# Notebook: a helical minibinder on the strand face of a DUF4258 domain

## The chemical problem

The target is a bacterial DUF4258 domain-containing protein. Its binding site is mixed. Lys15, Arg16, Arg55, Arg69 and Arg77 carry positive charge, Asp36 and Asp39 carry negative charge, and between them lie the greasy side chains of Leu42, Ile60 and Val71 and the ring of Tyr74. A binder must answer each charge with its opposite while still covering the nonpolar strands.

Structures and rankings here all come from computation; nothing was measured in a laboratory.

Target sequence: MPYVLTAHAADAMEKRNIRREWLESVLVAPGRKSPDLVDSSLEHWLRIIPEHDNRVLRVIVNIQANPLRVVTLYFDRTVRGQL

Starting design, an 84-residue helical minibinder: GSNSSDLDVENMTMKELAREVRKLDPEDRRLLLALASGKAAPAIAAILSGDDDDDDDDDDDDDDITDQVYLAMARFLKLIRAAQ

This is the structural model for those sequences.
Amino acid sequence: MPYVLTAHAADAMEKRNIRREWLESVLVAPGRKSPDLVDSSLEHWLRIIPEHDNRVLRVIVNIQANPLRVVTLYFDRTVRGQL
Amino acid sequence: GSNSSDLDVENMTMKELAREVRKLDPEDRRLLLALASGKAAPAIAAILSGDDDDDDDDDDDDDDITDQVYLAMARFLKLIRAAQ
């Protein structure tokens, strides 16, 4: 799936130690998608990452962009175990 | 067609967004703060009142709050630029 990273998303991946294969697994097969409550161009795509202690990776994407634009991402501790 | 002004804002770093929101006139600053919610509003107020050598690497590891601040500023700049 084609996508681009914003400068912030690239920085977040480095600072938060998020591997590219984890991001790509979310983009290929998200376990949950939900709309952003404020910005209708954004969605939150979530997936459990078995290779990283079953933590949930939340990826914020601009779905109106072509290619899909990853705006930011982080491991979301508030939903851990709830997918 | 894609919206190129959204790309410009969404491709900004946190520091670049902070620099842009500090250029807002007082009315837009108040609107940004009124539209921010939760813990993002006080953090944005600190950014608006802070200086350019602000080192925001306070190591609380609160990625959720950091991204709430980021998204609030980015969404606001997108709204202002779209209204133009």

Two binder helices meet the target. On helix 1, Glu10 pairs with target Arg69. On helix 5, Asp63 and Asp67 pair with target Arg16, Tyr70 covers target His8, and Arg75 and Lys78 pair with target Asp36 and Asp39. Each candidate below was compared with the working design, at first this one.

## Helix 5 across His8 and the strands

The first candidate joined T13V, in the loop after helix 1, to D67W, on helix 5. It ranked lower, so the working design stood. Asp67 had bonded to target His8 and Thr72, formed a salt bridge with Arg16, and rested against Thr72 and Tyr74. Trp67 kept Tyr74 and added Ile60 but lost all the polar contacts, while Val13 only grazed target Ala7. Probably the large ring suits this spot less well than a compact polar group.

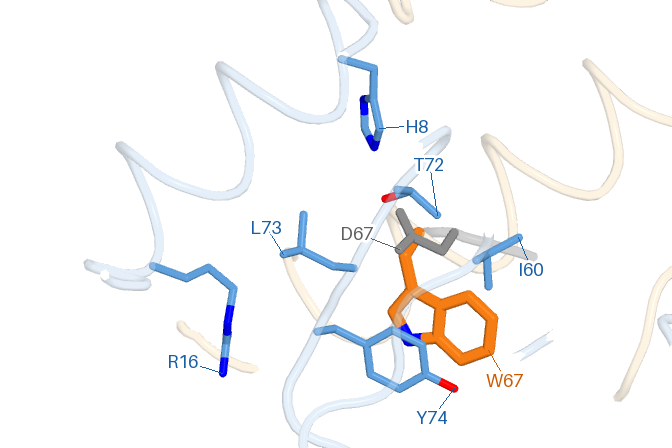
Edit D67W, with the old side chain in gray, the new one in orange and target residues His8, Arg16, Ile60, Thr72, Leu73 and Tyr74 in blue. Each close-up shows one of several predicted models, with close polar atoms joined by dashes; the discussion ignores those that don't recur across predictions.

The next candidate carried D6E, at the start of helix 1, and Y70H, on helix 5. It was predicted to be very harmful and was set aside. Residue 6 had no steady contact with the target, whereas Tyr70 lay against target His8. No reliable placement was modelled for the variant, so its new contacts cannot be read. One inference is that histidine's smaller ring covers His8 less fully.

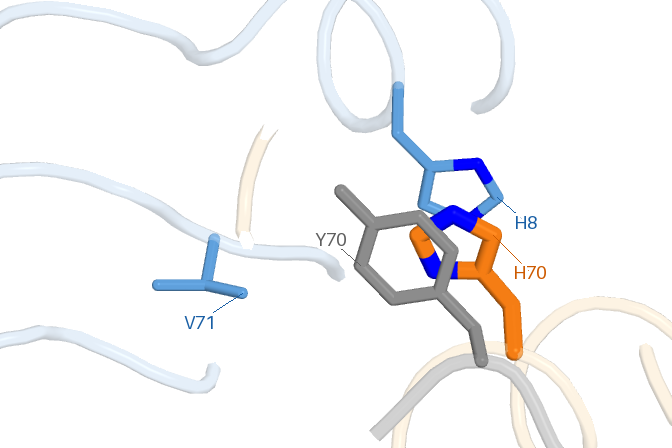
Edit Y70H beside target residues His8 and Val71.

Two helix 5 edits came together next, D67L and Y70R. The candidate ranked far lower, and the working design was unchanged. Asp67's polar contacts with target His8, Arg16 and Thr72 were at stake, as was Tyr70's cover of His8. The variant's pose was again unreliable. Leucine cannot form hydrogen bonds or salt bridges through its side chain, which may have contributed, but the two edits cannot be separated.

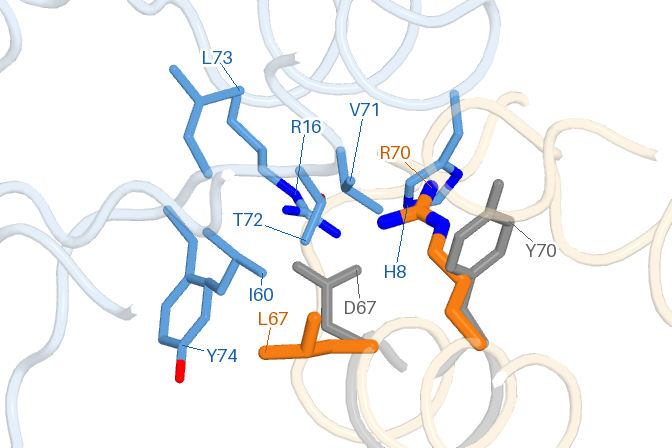
Edits D67L and Y70R, laid onto the earlier design's pose, near target residues His8, Arg16, Ile60, Val71, Thr72, Leu73 and Tyr74.

## Helix 1 and the far end of helix 5

E10D, on helix 1, was paired with K78R, near the end of helix 5. Together they underperformed in silico and were not kept. Glu10 had bonded to target Asn62, rested on Asn62 and Val71, and paired with Arg69, despite sitting close to the like charge of Asp39. Asp10 held only Arg69. Arg78 kept the salt bridge with target Asp39 but lost the hydrogen bond to Ser41. Aspartate's shorter side chain plausibly explains the lost reach at position 10.

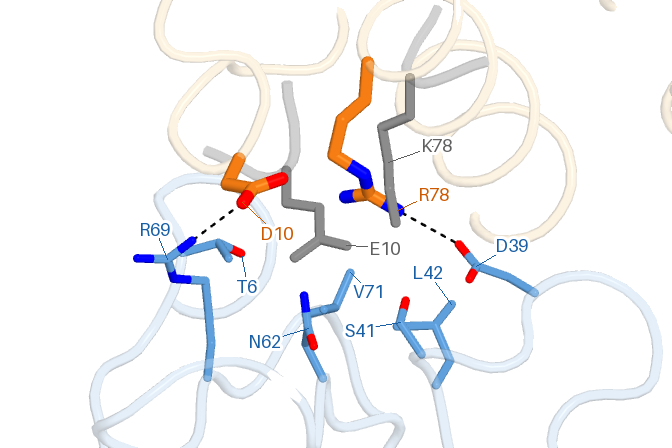
Edits E10D and K78R near target residues Thr6, Asp39, Ser41, Leu42, Asn62, Arg69 and Val71.

M12I, in the loop after helix 1, and D63I, on helix 5, formed the next candidate. The predicted effect was strongly negative, and neither edit was carried forward. Met12 had only brushed target His8, while Asp63 had paired with and rested against Arg16. The model gave no dependable pose for the replacement. A greasy isoleucine facing a charged arginine is a likely mismatch, though M12I may also have mattered.

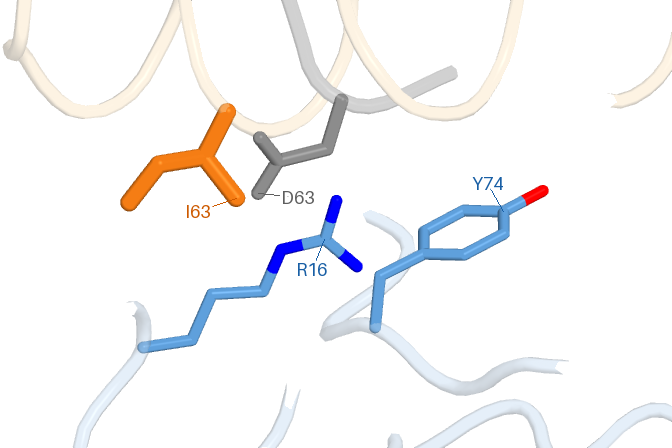
Edit D63I beside target residues Arg16 and Tyr74.

N11F, on helix 1, then joined L71V, on helix 5. This candidate ranked level with the working design, which stayed in place. Asn11's side chain had bonded to the backbone of target Ala7; Phe11 instead lay against Thr6 and Arg69. Leu71 had lightly touched Val71, and its valine replacement settled on Ile60. The new nonpolar contacts may have offset the lost hydrogen bond.

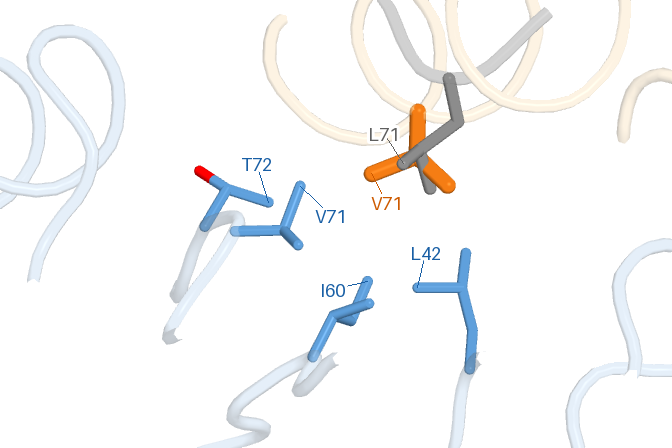
Edit L71V near target residues Leu42, Ile60, Val71 and Thr72.

## Tyr70, Asp67 and the neighboring helix 1

Y70D was tried alone on helix 5. It ranked far lower, leaving the working design as it was. Tyr70's contact was with target His8, and no trustworthy pose showed what Asp70 did instead. With no second edit to share the blame, the predicted loss belongs to this change. Aspartate has no aromatic surface to lay over His8, the likeliest reason.

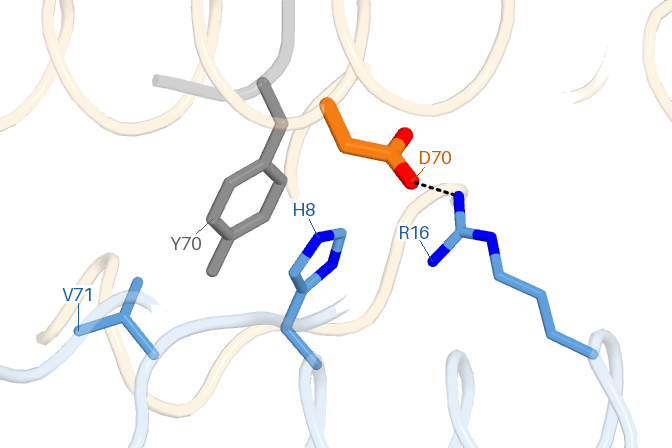
Edit Y70D near target residues His8, Arg16 and Val71.

Next came D67H and K78Y, both on helix 5. The pair was predicted to be very harmful and was dropped. It replaced the acid that met target His8, Arg16, Thr72 and Tyr74, and the lysine that paired with Asp39 and bonded to Ser41. The new contacts could not be modelled with confidence. Tyrosine lacks lysine's positive charge to answer Asp39, a plausible part of the loss.

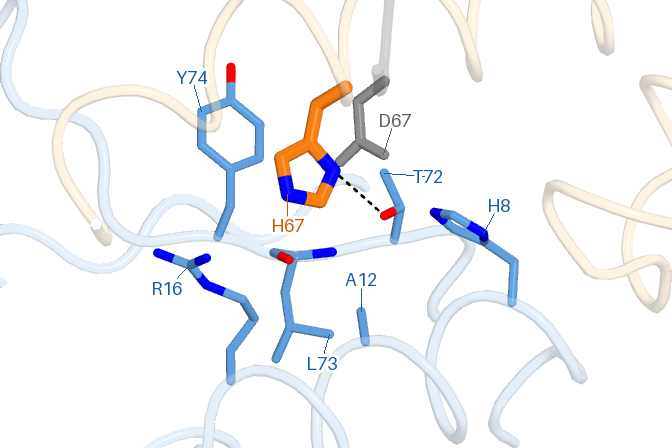
Edit D67H near target residues His8, Ala12, Arg16, Thr72, Leu73 and Tyr74.

N11Y, on helix 1, and D67Y, on helix 5, made another pair. It fell far below the working design, which was retained. Asn11's bond to the backbone of target Ala7 and Asp67's polar contacts with His8, Arg16 and Thr72 were both put at risk, and the resulting pose was unreliable. Tyrosine's bulk at position 67 is a reasonable suspect, but the pairing leaves the cause open.

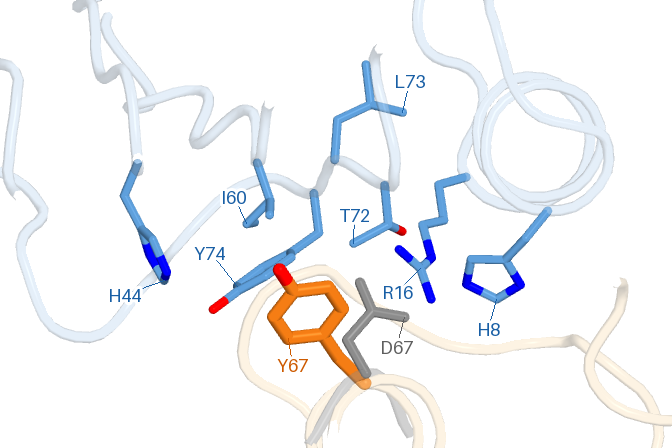
Edit D67Y, laid onto the earlier design's pose, near target residues His8, Arg16, His44, Ile60, Thr72, Leu73 and Tyr74.

L71M, on helix 5, was a single edit. It was predicted to be harmless, with no real change in rank, and the working design was kept. Leu71 had only touched target Val71; Met71 rested on both Ile60 and Val71. Lys78 meanwhile lost its hydrogen bond to Ser41. Both side chains are nonpolar, which fits the greasy strand surface here.

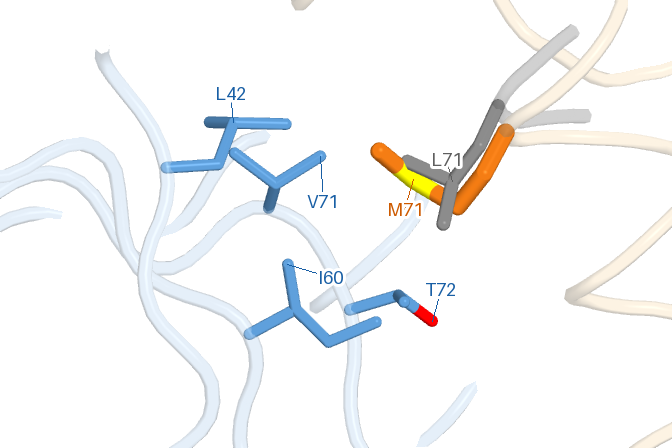
Edit L71M near target residues Leu42, Ile60, Val71 and Thr72.

N11R, on helix 1, also stood alone. It ranked lower, and Asn11 remained. The hydrogen bond from Asn11 to the backbone of target Ala7 disappeared, and Arg11 found no steady partner on the target. Its positive charge may be poorly placed so near target Arg69.

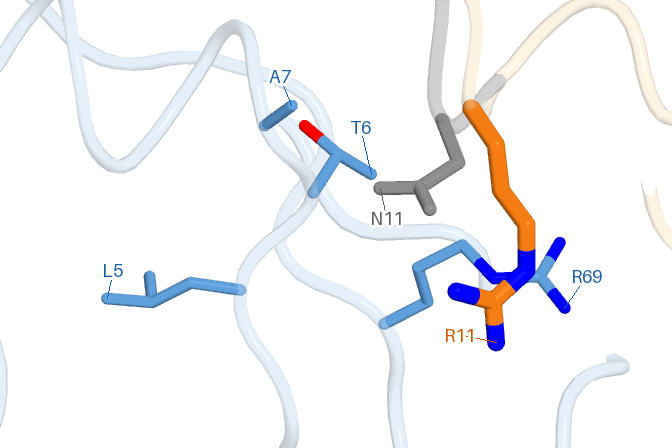
Edit N11R near target residues Leu5, Thr6, Ala7 and Arg69.

## The acidic start of helix 5

D64R changed the last residue of a long run of aspartates. It ranked far higher and became the working design. Asp64 had rested on target Tyr74; Arg64 kept that contact and extended to Thr78, although Lys78 lost its hydrogen bond to Ser41. The longer side chain probably covers more of the target, but one added contact seems a thin explanation for so large a predicted gain.

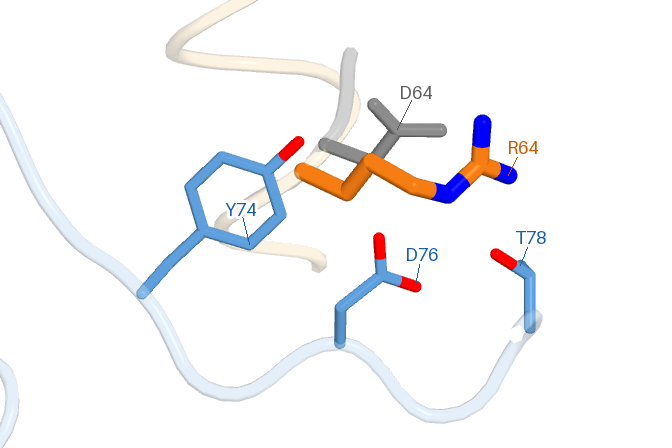
Edit D64R near target residues Tyr74, Asp76 and Thr78.

With Arg64 in place, D63N and D67S were made together on helix 5. The candidate outperformed its predecessor in silico, and both edits were carried forward. Asn63 still rested on target Arg16 and gained a hydrogen bond to it through the binder's backbone, replacing the old salt bridge. Ser67 bonded to Arg16 and Thr72 and kept its contact with Thr72 and Tyr74, but lost His8. Elsewhere, Asp61 gained a salt bridge with target Arg77. Small polar groups seem sufficient beside Arg16, though the credit cannot be divided.

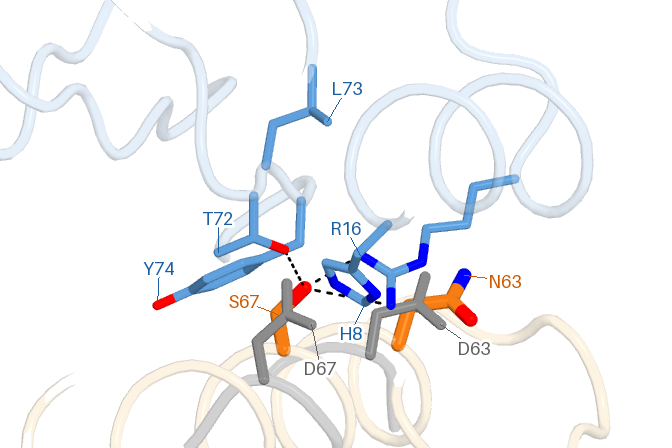
Edits D67S and D63N near target residues His8, Arg16, Thr72, Leu73 and Tyr74.

D58A, in the loop before helix 5, was combined with V69A, within that helix. The predicted effect was positive, and both alanines joined the working design. Asp58 had only grazed target Lys15, and Val69 had no steady contact; neither alanine made one. Leu71 now also rested on Thr72, and Arg75 on Leu42, while Glu10 lost its packing against Arg69 and Arg75 its packing against Asp36. These small shifts do not clearly explain the gain.

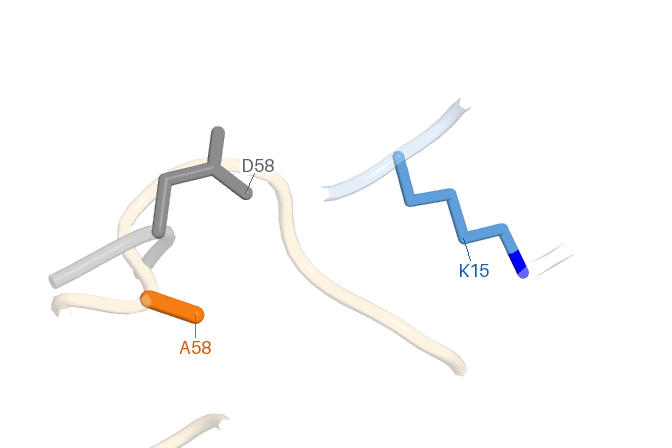
Edit D58A beside target residue Lys15.

## Outlying positions and the Asp36 contact

S49N, on helix 4, and D55E, in the loop before helix 5, came next. Their rank was essentially unchanged, and they were not adopted. None of the old or new side chains had a steady target contact, which fits the flat result.

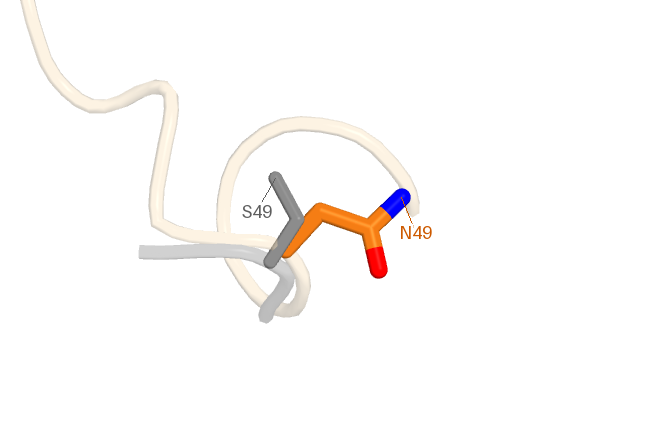
Edit S49N, with no target residue close enough to be drawn.

G1S, at the chain's start, accompanied L7M, on helix 1. This candidate matched the working design without displacing it. Residue 1 stayed clear of the target. Leu7 had skimmed target Arg69, while Met7 rested on it more fully. Swapping one nonpolar side chain for another of similar size probably changed little.

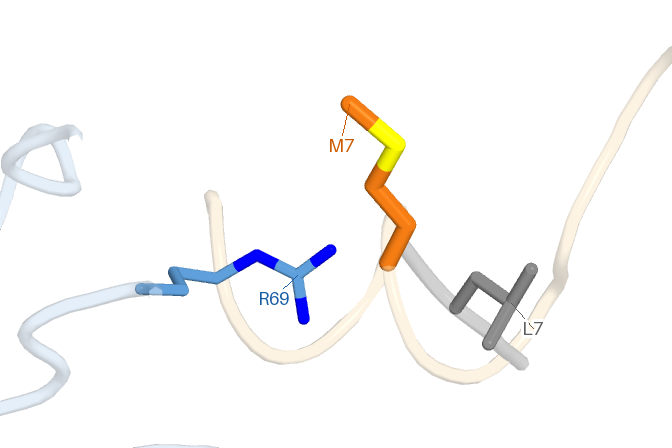
Edit L7M beside target residue Arg69.

A41R, on helix 4, was tested with D55E, in the loop. The pair was predicted to be neutral, so the working design stood. Neither position touched the target before or after. Asp60 gained a packing contact with target Arg77, with no visible benefit in rank.

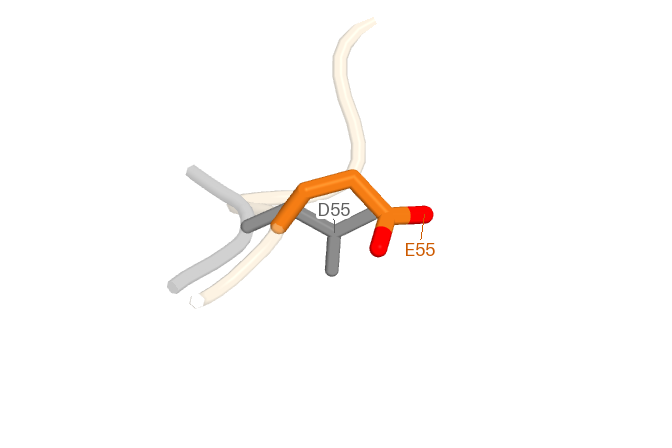
Edit D55E, with no target residue close enough to be drawn.

S67D and R75A, both on helix 5, formed the last candidate. It ranked about the same and was not carried forward. Asp67 regained the hydrogen bond to target His8 and the salt bridge with Arg16, keeping Thr72 and Tyr74. Ala75 lost the salt bridge with Asp36 and most of the packing around Val38, Asp39 and Leu42. Hydrogen bonds from Asn63 to Arg16 and from Lys78 to Ser41 also went. A gain at one position may have hidden a loss at the other.

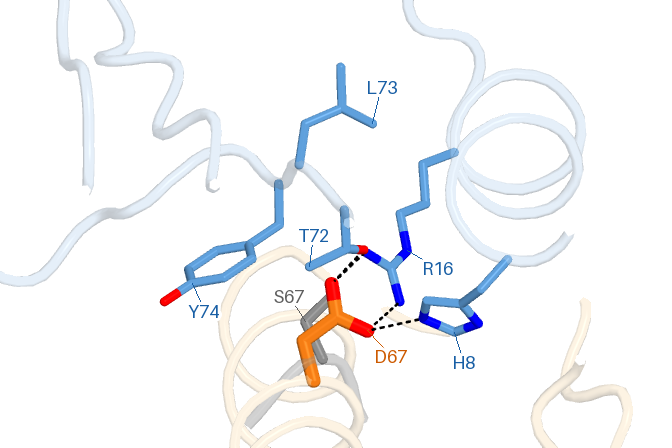
Edit S67D near target residues His8, Arg16, Thr72, Leu73 and Tyr74.

## The finished interface

The best design overall carried D58A, D63N, D64R, D67S and V69A, and ranked far higher than the start.

Final design: GSNSSDLDVENMTMKELAREVRKLDPEDRRLLLALASGKAAPAIAAILSGDDDDDDDADDDDNRITSQAYLAMARFLKLIRAAQ

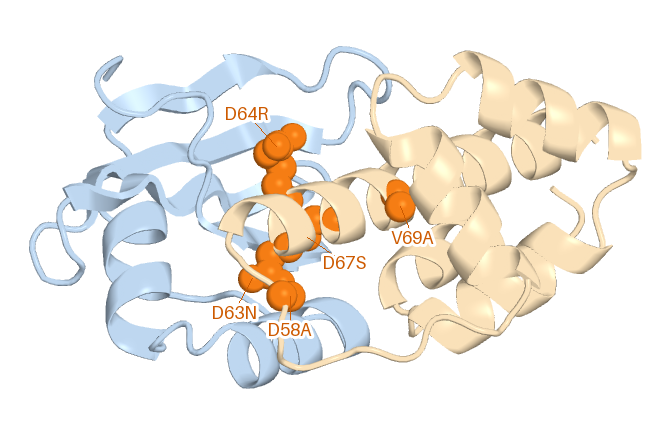
The whole final complex, with the target in pale blue, the binder in pale orange and the side chains that differ from the start as orange spheres.

## What this target wants from a binder

The predictions favor a helix 5 that keeps tyrosine at position 70, over target His8. Aspartate alone was very harmful there, and histidine and arginine failed in pairs. Position 64 favors arginine, which reaches Tyr74 and Thr78; this is the clearest single gain.

Beside target Arg16, position 67 favors a small polar residue. Serine and aspartate both served, while tryptophan, leucine, histidine and tyrosine all appeared in lower-ranked pairs. Position 63 accepted aspartate or asparagine; isoleucine is best avoided, though it was tested only alongside another edit.

Position 71 needs a nonpolar side chain for Ile60 and its neighbors, and leucine, valine and methionine seemed interchangeable. On helix 1, glutamate at position 10 reaches Arg69 and Asn62, and looks preferable to aspartate. Position 11 suits asparagine and may tolerate phenylalanine, but not arginine.

Lysine at position 78 answers Asp39, and its replacements fared worse, always in company. Arginine at position 75 pairs with Asp36, yet its importance is unsettled. Alanines at 58 and 69 helped as a pair, for reasons the contacts leave open. Edits far from the target changed little.